# Reading a helical binder against the chaperone FliS

A tryptophan sits on a loop at the edge of this site, beside helices that present leucines, alanines, a second tryptophan and an exposed phenylalanine. The target is the flagellar secretion chaperone FliS from Glutamicibacter, and the binder is a 70-residue miniprotein. Every structure and every verdict on binding here is computed, and none is measured.

Target sequence: MNTAQKLAQLNREAILSASPATLLTMLYDRLLVDLNRARQAQQNGDWQEASENLVHAQAIITELDASLIDGQWDGSQGLRSLYAFLAQLLIDANIKRDAQQVAQAINLLEPLRTAWHEAAAAPAGSTERTIGEHLG

Starting binder: MSEEEKRKERIRKLKKYKAAALDFKKGYLKYAEDLKESGEISPEEAEALKEKMRRDHEKLVKGLENVLLN

A model of the two together, with the target as the first chain:
Amino acid sequence: MNTAQKLAQLNREAILSASPATLLTMLYDRLLVDLNRARQAQQNGDWQEASENLVHAQAIITELDASLIDGQWDGSQGLRSLYAFLAQLLIDANIKRDAQQVAQAINLLEPLRTAWHEAAAAPAGSTERTIGEHLG
Amino acid sequence: MSEEEKRKERIRKLKKYKAAALDFKKGYLKYAEDLKESGEISPEEAEALKEKMRRDHEKLVKGLENVLLN
């Protein structure tokens, strides 16, 4: 199995075994990578690279929106509305070549990302704390 | 569109997206409660998630204000 096949298999296995919170954190982390690359590209005047990263970021927002199932989670309508706001902000940032609007999108995404990372980490953090506190 | 009309529109959008952020917070708080009720996390872990979400909600609201009012 070559390196590309190993990476594809590992990604599929992580997705299939991941909790809902873990899956969301993987998507948010990739989204922030794209946005940071786009912001840096815009600051350097690399408009094609910026657009490629912003288009990929918009595809991730579409995936996040598609992962919402109405009625299964009470906050889904609010989150879907926030995703629509972010998608429009990124479209505007690409058209206007505005790195500040990309930075604003990053700032809006960070509390969402933090919330899902905290949810994904909670069981592991509890186990480590309990072991350290009781038995020394 | 006049500057007054542009300002009123930004305030209307802010109200809309603050309501969306509140809806997300409420859903996340219920999600943390559901994890506790299913036994996936402890009561202490659920309360920690809820407190952190309340703080993250404040950051989200301030971010929306910054985009739409400034």
């Amino acid at each position: 199995m070559n390196t590309a096949q190993k990476l594809a298999q590992l990604n599929r296995e992580a997705i299939l075994s991941a909790s809902p919170a873990t899956l969301l954190t993987m998507l948010y982390d990739r989204l922030l990578v794209d946005l940071n690359r786009a912001r840096q590209a815009q600051q350097n005047g690399d408009w094609q690279e910026a657009s490629e990263n912003l288009v990929h970021a918009q595809a991730i927002i579409t995936e996040l929106d598609a992962s919402l199932i109405d009625g299964q989670w009470d906050g889904s309508q609010g989150l879907r509305s926030l995703y629509a706001f972010l998608a429009q902000l990124l479209i505007d940032a690409n058209i206007k070549r505005d790195a500040q609007q990309v930075a604003q999108a990053i700032n809006l995404l960070e509390p969402l990302r933090t919330a899902w990372h905290e949810a994904a980490a909670a069981p592991a953090g509890s186990t480590e704390r309990t072991i350290g506190e009781h038995l020394g | 569109m006049s500057e007054e009309e542009k300002r009123k529109e930004r305030i209307r959008k802010l109200k809309k997206y603050k309501a969306a952020a509140l809806d997300f917070k409420k859903g996340y708080l219920k999600y943390a409660e559901d994890l506790k009720e299913s036994g996936e996390i402890s009561p202490e872990e659920a309360e920690a998630l809820k407190e952190k979400m309340r703080r993250d909600h404040e950051k989200l609201v301030k971010g929306l204000e910054n985009v739409l009012l400034n």

The binder meets FliS mainly with two helices. On helix 1, F24 lies among the target's W73, L79, L112 and W116, with Y28 a turn further along. Helix 2 runs past the target's E118, P111 and L108 to reach F85. Each variant makes one or two swaps in the template, meaning the best design so far, and is compared with it. Swaps always name binder residues.

## 1. Y28M

Should Y28M be avoided? No, it is predicted to boost binding greatly, and this variant becomes the template.

On helix 1, the tyrosine lies against the target's A115, W116 and A119 and hydrogen bonds to the A115 backbone. Methionine gives up that bond and A119, but reaches W73. The binder's F24 now touches A115, its Y17 touches S81, and its Y31 bonds to the A119 backbone. A flexible, nonpolar chain probably fits between the tryptophans more easily, letting its neighbours settle.

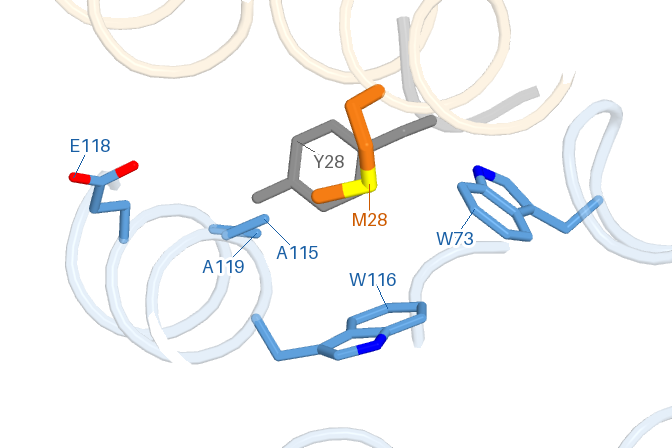
Y28M, with the old side chain gray, the new one orange, and target residues including W73, A115 and W116 blue. Throughout, dashed lines are the polar contacts of just the one model drawn; the discussion ignores those that don't recur across predictions.

## 2. D56L

Assume D56L were introduced. Is binding predicted to drop? Yes, steeply, so the template stands.

This helix 2 aspartate touches the target's T114 and A115 and bonds to the A115 backbone, though it sits near the like charge of E118. Leucine adds contact with P111, and the binder's K52 forms a salt bridge with E118, but the hydrogen bond goes, as does the binder's M53 contact with A119. The spot may be too polar for leucine.

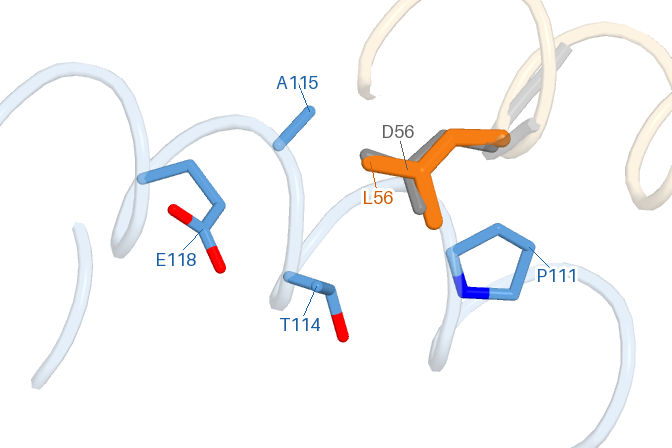
D56L beside the target's P111, T114, A115 and E118.

## 3. Y17F and A20P

True or false: Y17F with A20P would raise the predicted affinity. False; it falls sharply, and neither swap is kept.

In the template's helix 1, Y17 rests on the target's S81 and F85, and A20 on G78 and L82. The variant has no reliable docked structure. Proline lacks the amide hydrogen a helix needs, making it the likelier culprit, although the lost tyrosine hydroxyl cannot be cleared.

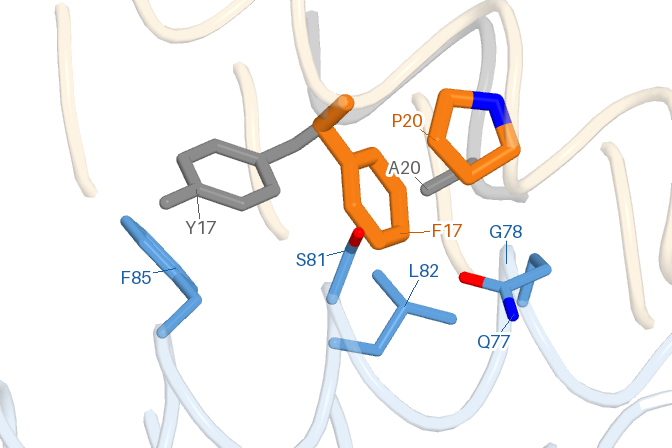
Y17F and A20P, laid onto the template's pose, near the target's G78, S81, L82 and F85.

## 4. E40K and L64I

We are deciding which designs to keep, so should the variant with E40K and L64I bind worse than the template? No, it is expected to bind about the same, and the template stays.

In the binder's loop, position 40 trades a salt bridge with the target's R129 for a backbone hydrogen bond to S126. On helix 2, isoleucine keeps F85 but loses leucine's reach to L82 and L108. The binder's I41 gains A122, while its Y31 loses the bond to A119. These changes may each be minor, or may cancel.

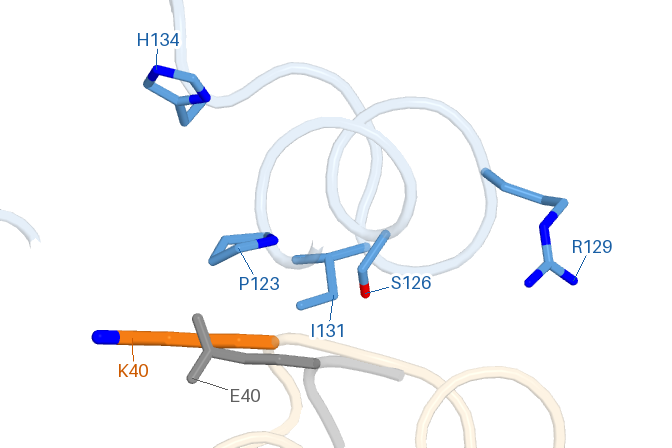
E40K near the target's P123, S126 and R129.

## 5. V67N

Should V67N be avoided? Yes, predicted binding drops heavily, and valine stays.

Near the end of helix 2, V67 nestles against the target's F85, L89 and Q104. With asparagine, the complex cannot be placed with confidence. The side chains are similar in size, which suggests a problem of polarity: an amide gives up water here and finds a mostly greasy surface in return.

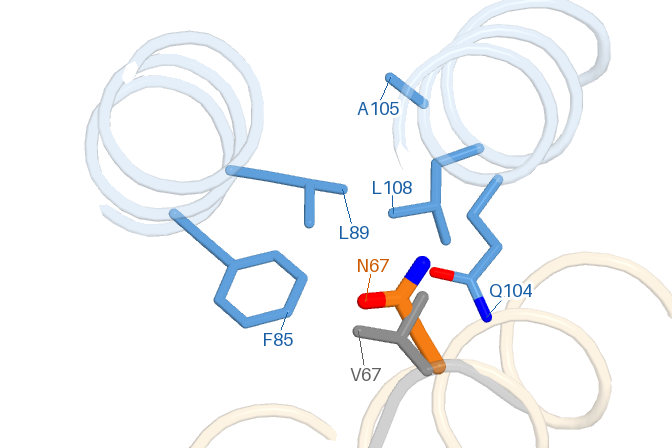
V67N, overlaid on the template's pose, facing the target's F85, L89, Q104 and L108.

## 6. L68M

Assume L68M were introduced. Is binding predicted to drop? Yes, by a wide margin, and the swap is discarded.

Both leucine and methionine touch the target's F85 from the tip of helix 2, so the contacts do not explain the loss. Possibly the more compact leucine covers that ring better.

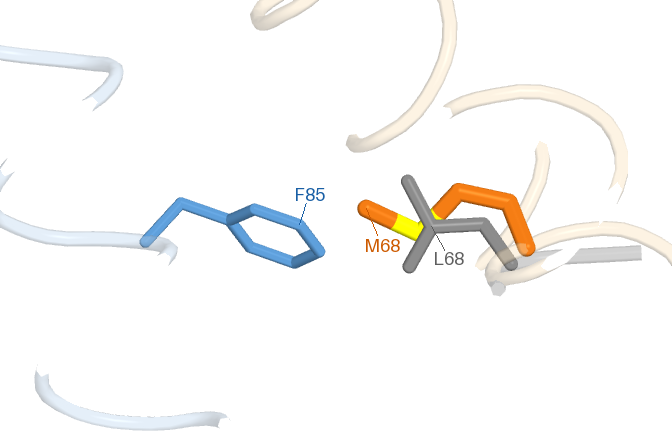
L68M next to the target's F85.

## 7. A20D and M53F

True or false: A20D with M53F would raise the predicted affinity. True, it goes up, and both swaps join M28 in the new template.

Aspartate keeps alanine's contacts with the target's G78 and L82 and adds a hydrogen bond to S81. The binder's K16 also bonds to S81, while its Y17 leaves that serine. On helix 2, phenylalanine keeps methionine's hold on A115 and A119 but lets go of E118, and the binder's L49 gains A122. A carboxylate suits a serine hydroxyl, and small alanines leave room for a ring, but the credit cannot be divided between the swaps.

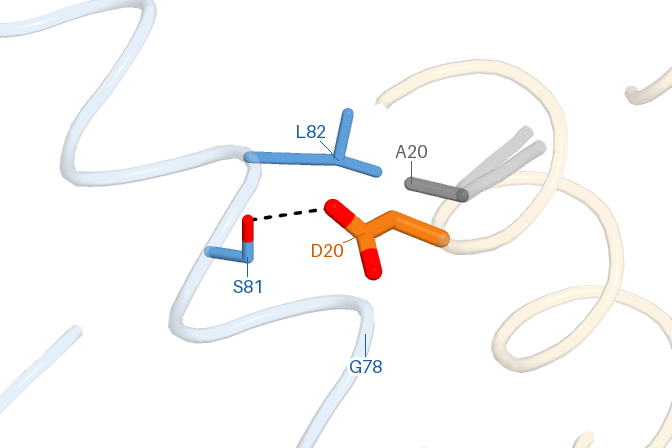
A20D with the target's G78, S81 and L82.

## 8. D20T

Should the D20T variant bind worse than the template? Yes, it is expected to bind far worse, so aspartate remains.

D20 sits close against the target's G78, S81 and L82, whereas threonine yields no trustworthy arrangement. Losing the bond to S81 is unlikely to be the whole story, since alanine docks without it. Threonine branches right beside the backbone, which may crowd this close approach or weaken the helix.

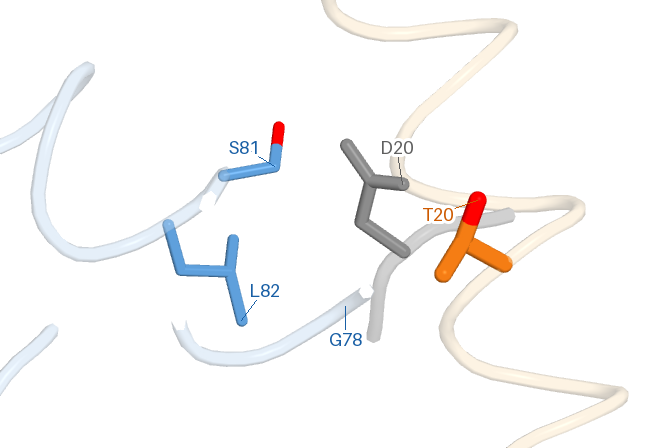
D20T, placed on the template's pose, by the target's G78, S81 and L82.

## 9. D56E

Should D56E be avoided? Not necessarily; it is predicted to be neutral, and the template is unchanged.

Glutamate touches the target's P111 and T114, giving up aspartate's contact and hydrogen bond with A115. The binder's K52 again pairs with E118. The A115 bond therefore looks dispensable, and its loss alone probably does not account for the leucine result.

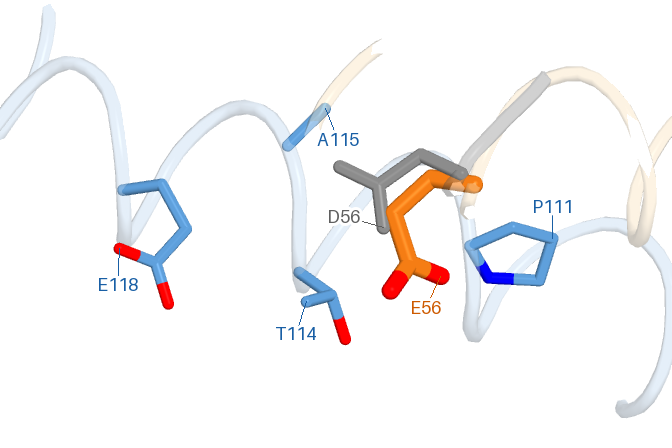
D56E among the target's P111, T114, A115 and E118.

## 10. F24V and K30Y

Assume F24V and K30Y were introduced together. Is binding predicted to drop? Yes, drastically, and both are set aside.

F24 fills a hollow lined by the target's W73, L79, L112, A115 and W116, while K30 lies against D74 on the target's loop. No dependable complex emerges for the variant. Valine would probably leave much of the hollow empty, though replacing the positive charge beside D74 could also contribute.

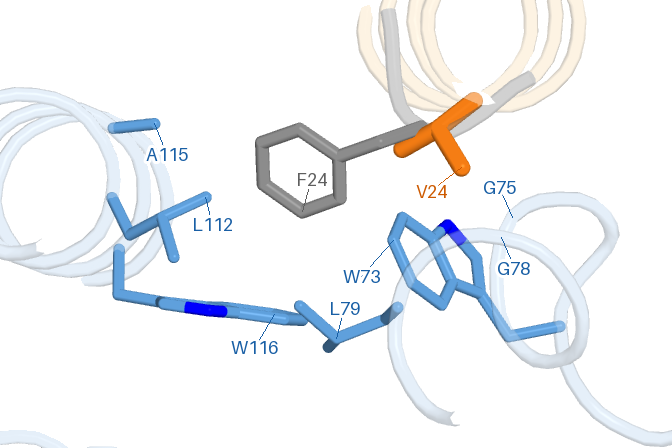
F24V, superimposed on the template's pose, amid the target's W73, L79, L112 and W116.

## 11. L60W and L68V

True or false: L60W with L68V would raise the predicted affinity. False; it falls a long way, and both leucines stay.

On helix 2, tryptophan keeps L60's contacts with the target's L108 and P111 and extends to L82 and L112. Valine at 68 no longer holds F85. Across on helix 1, D20 loses L82, D23 stops resting on G78, and F24 loses A115. The bulky ring may displace that helix, the short valine may loosen the far end, or both.

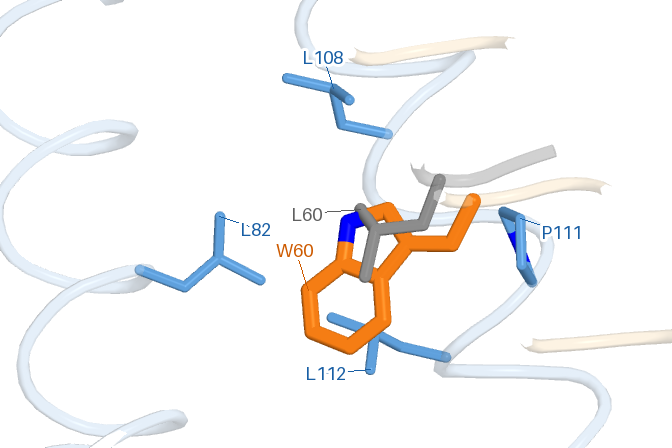
L60W against the target's L82, L108, P111 and L112.

## 12. F24Y and E40M

Should the variant with F24Y and E40M bind worse than the template? Yes, it is expected to bind worse, and it goes no further.

Tyrosine occupies the same hollow as phenylalanine but loses the target's A115. Position 40 only grazes the target with either side chain. The binder's L64 gains L82, while its D20, D23 and K30 slip from L82, G78 and D74 respectively. A hydroxyl in a nonpolar pocket is a plausible cause, though it is not tested alone.

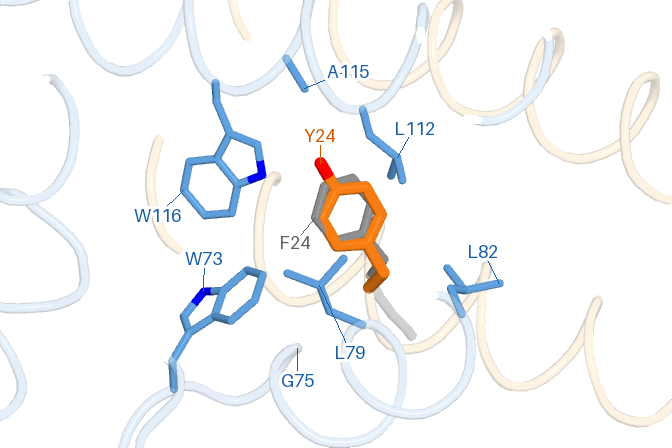
F24Y surrounded by the target's W73, L79, L112 and W116.

## 13. E40W and N66H

Should the pairing of E40W and N66H be avoided? Yes, modelled binding falls severely, so the template holds.

E40 merely brushes the target's S126, while N66, late in helix 2, hydrogen bonds to Q104. The variant's placement is too uncertain to read. Histidine may break that bond, or tryptophan may be too large for the binder's loop.

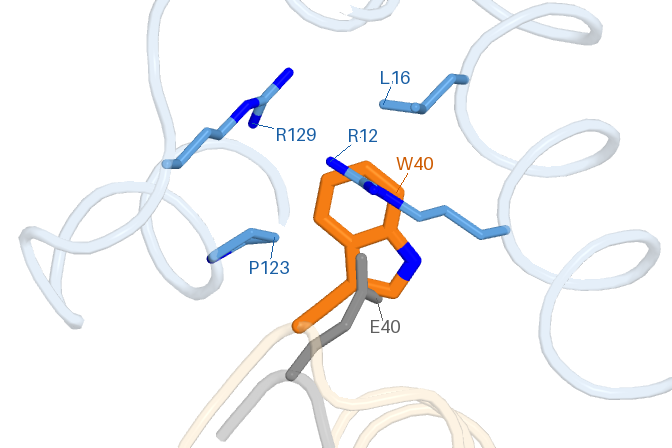
E40W, set on the template's pose, near the target's R12, L16, P123 and R129.

## 14. Y31F and F53P

Assume Y31F and F53P were introduced. Is binding predicted to drop? Yes, sharply, and neither is carried forward.

Y31 touches the target's I15 and A119 and bonds to the A119 backbone, while F53 covers A115 and A119. The variant finds no convincing docking. Proline in the middle of helix 2 probably distorts it as well as removing a ring, so little can be concluded about the tyrosine's hydroxyl.

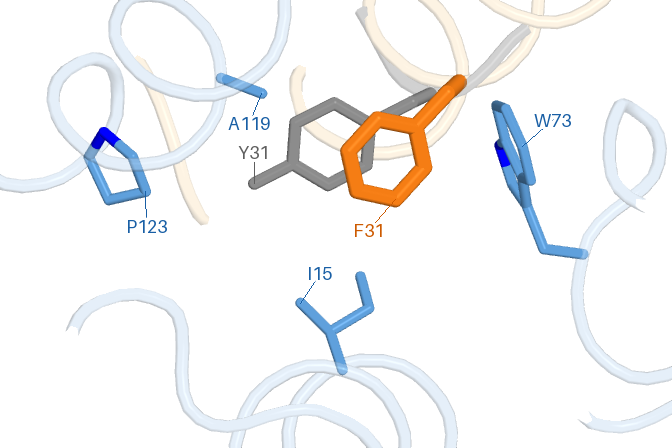
Y31F, laid over the template's pose, with the target's I15, W73, A119 and P123.

## 15. D34T

True or false: D34T would raise the predicted affinity. False; it stays level, and the template is retained.

Neither side chain at this helix 1 position makes lasting contact with FliS. The binder's K30 gains a salt bridge to the target's D74, while its D23 loses G78 and its G27 loses a backbone bond to W73. These polar links at the rim seem exchangeable at little cost.

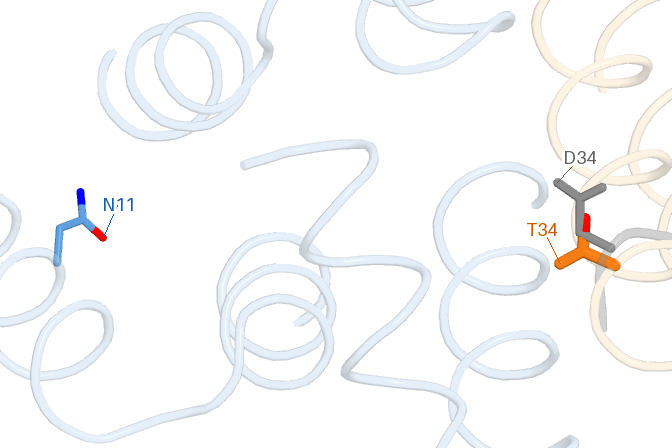
D34T and the target's N11.

## 16. S38A

Should the S38A variant bind worse than the template? No, the prediction is about the same, and the swap is not adopted.

Serine, at the end of helix 1, has no consistent partner on FliS. Alanine touches the target's A4 and Q5, but so small a contact outside the main site apparently adds little.

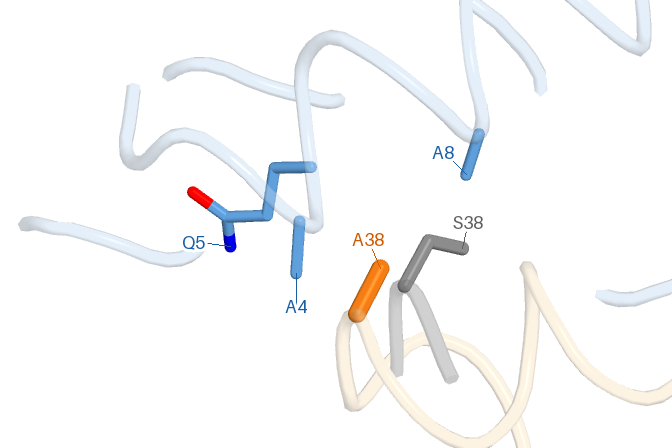
S38A near the target's A4, Q5 and A8.

## 17. D56S

Should D56S be avoided? Not necessarily; predicted binding holds steady, and the template keeps aspartate.

Serine leaves the target's T114 and A115 to touch P111 and bond to its backbone. The binder's K52 bridges to E118, as it also does in the leucine variant, so that bridge cannot decide the outcome. Aspartate, glutamate and serine all serve, suggesting that polarity matters more here than length or charge.

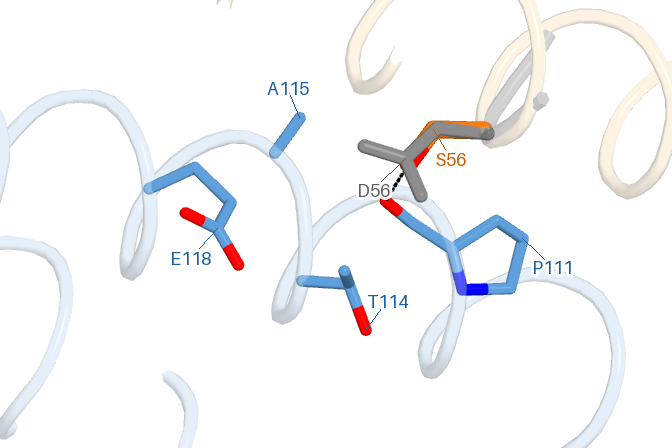
D56S alongside the target's P111, T114, A115 and E118.

## 18. Y17N and L49I

Assume Y17N and L49I were introduced. Is binding predicted to drop? Yes, greatly, and the template is left as it is.

Y17 leans on the target's F85, and L49, on helix 2, lies against E118 and A122. The variant gives no credible bound structure. Replacing an aromatic partner of F85 with a small amide looks the more disruptive change, but isoleucine's different branching may share the blame.

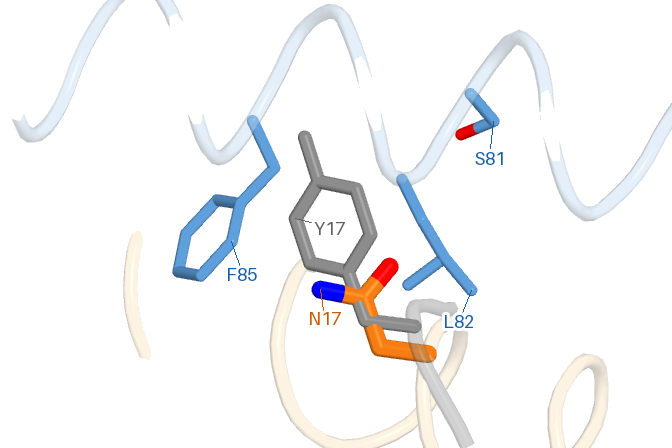
Y17N, mapped onto the template's pose, near the target's S81, L82 and F85.

## 19. K16R and K30R

True or false: K16R with K30R would raise the predicted affinity. False; it stays level, and the lysines remain.

Arginine at 16 loses lysine's hydrogen bond to the target's S81, and arginine at 30 only skims D74. The binder's D23 also lets go of G78. Both swaps preserve charge, and these helix 1 contacts appear to carry little weight.

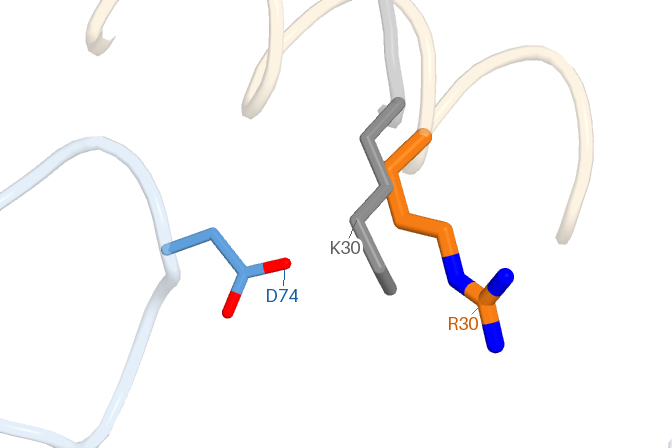
K30R beside the target's D74.

## What FliS asks of a binder

The best design is variant 7, which carries A20D, Y28M and M53F and is predicted to bind far better than the starting binder, with a confidently modelled interface.

Final binder: MSEEEKRKERIRKLKKYKADALDFKKGMLKYAEDLKESGEISPEEAEALKEKFRRDHEKLVKGLENVLLN

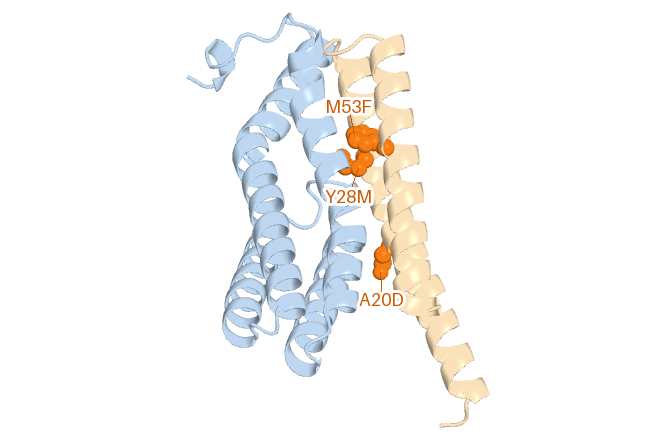
The final complex, with the target pale blue, the binder pale orange, and side chains that differ from the start as orange spheres.

The predictions favor nonpolar cover for two patches. Around the target's W73 and W116, they favor methionine over tyrosine at binder position 28, the only gain traced to a single swap. Phenylalanine fills the hollow from 24, with Y31 and F53 over the target's A119. Around the target's F85 and L108, they favor valine at 67 and leucine at 68, supported by Y17, L60 and L64. The case for 17, 24, 31, 53 and 60 rests on paired swaps and is less certain.

Between the patches, they favor a small residue without a branch next to the backbone at 20, where aspartate can bond to the target's S81, and a polar one at 56. Binder positions 16, 30, 34 and 38 tolerate the mild changes tried.

They disfavor threonine at 20, leucine at 56, asparagine at 67 and methionine at 68. Prolines within the helices, a smaller or hydroxylated side chain at 24, and tryptophan at 60 also appear only in variants predicted to bind worse.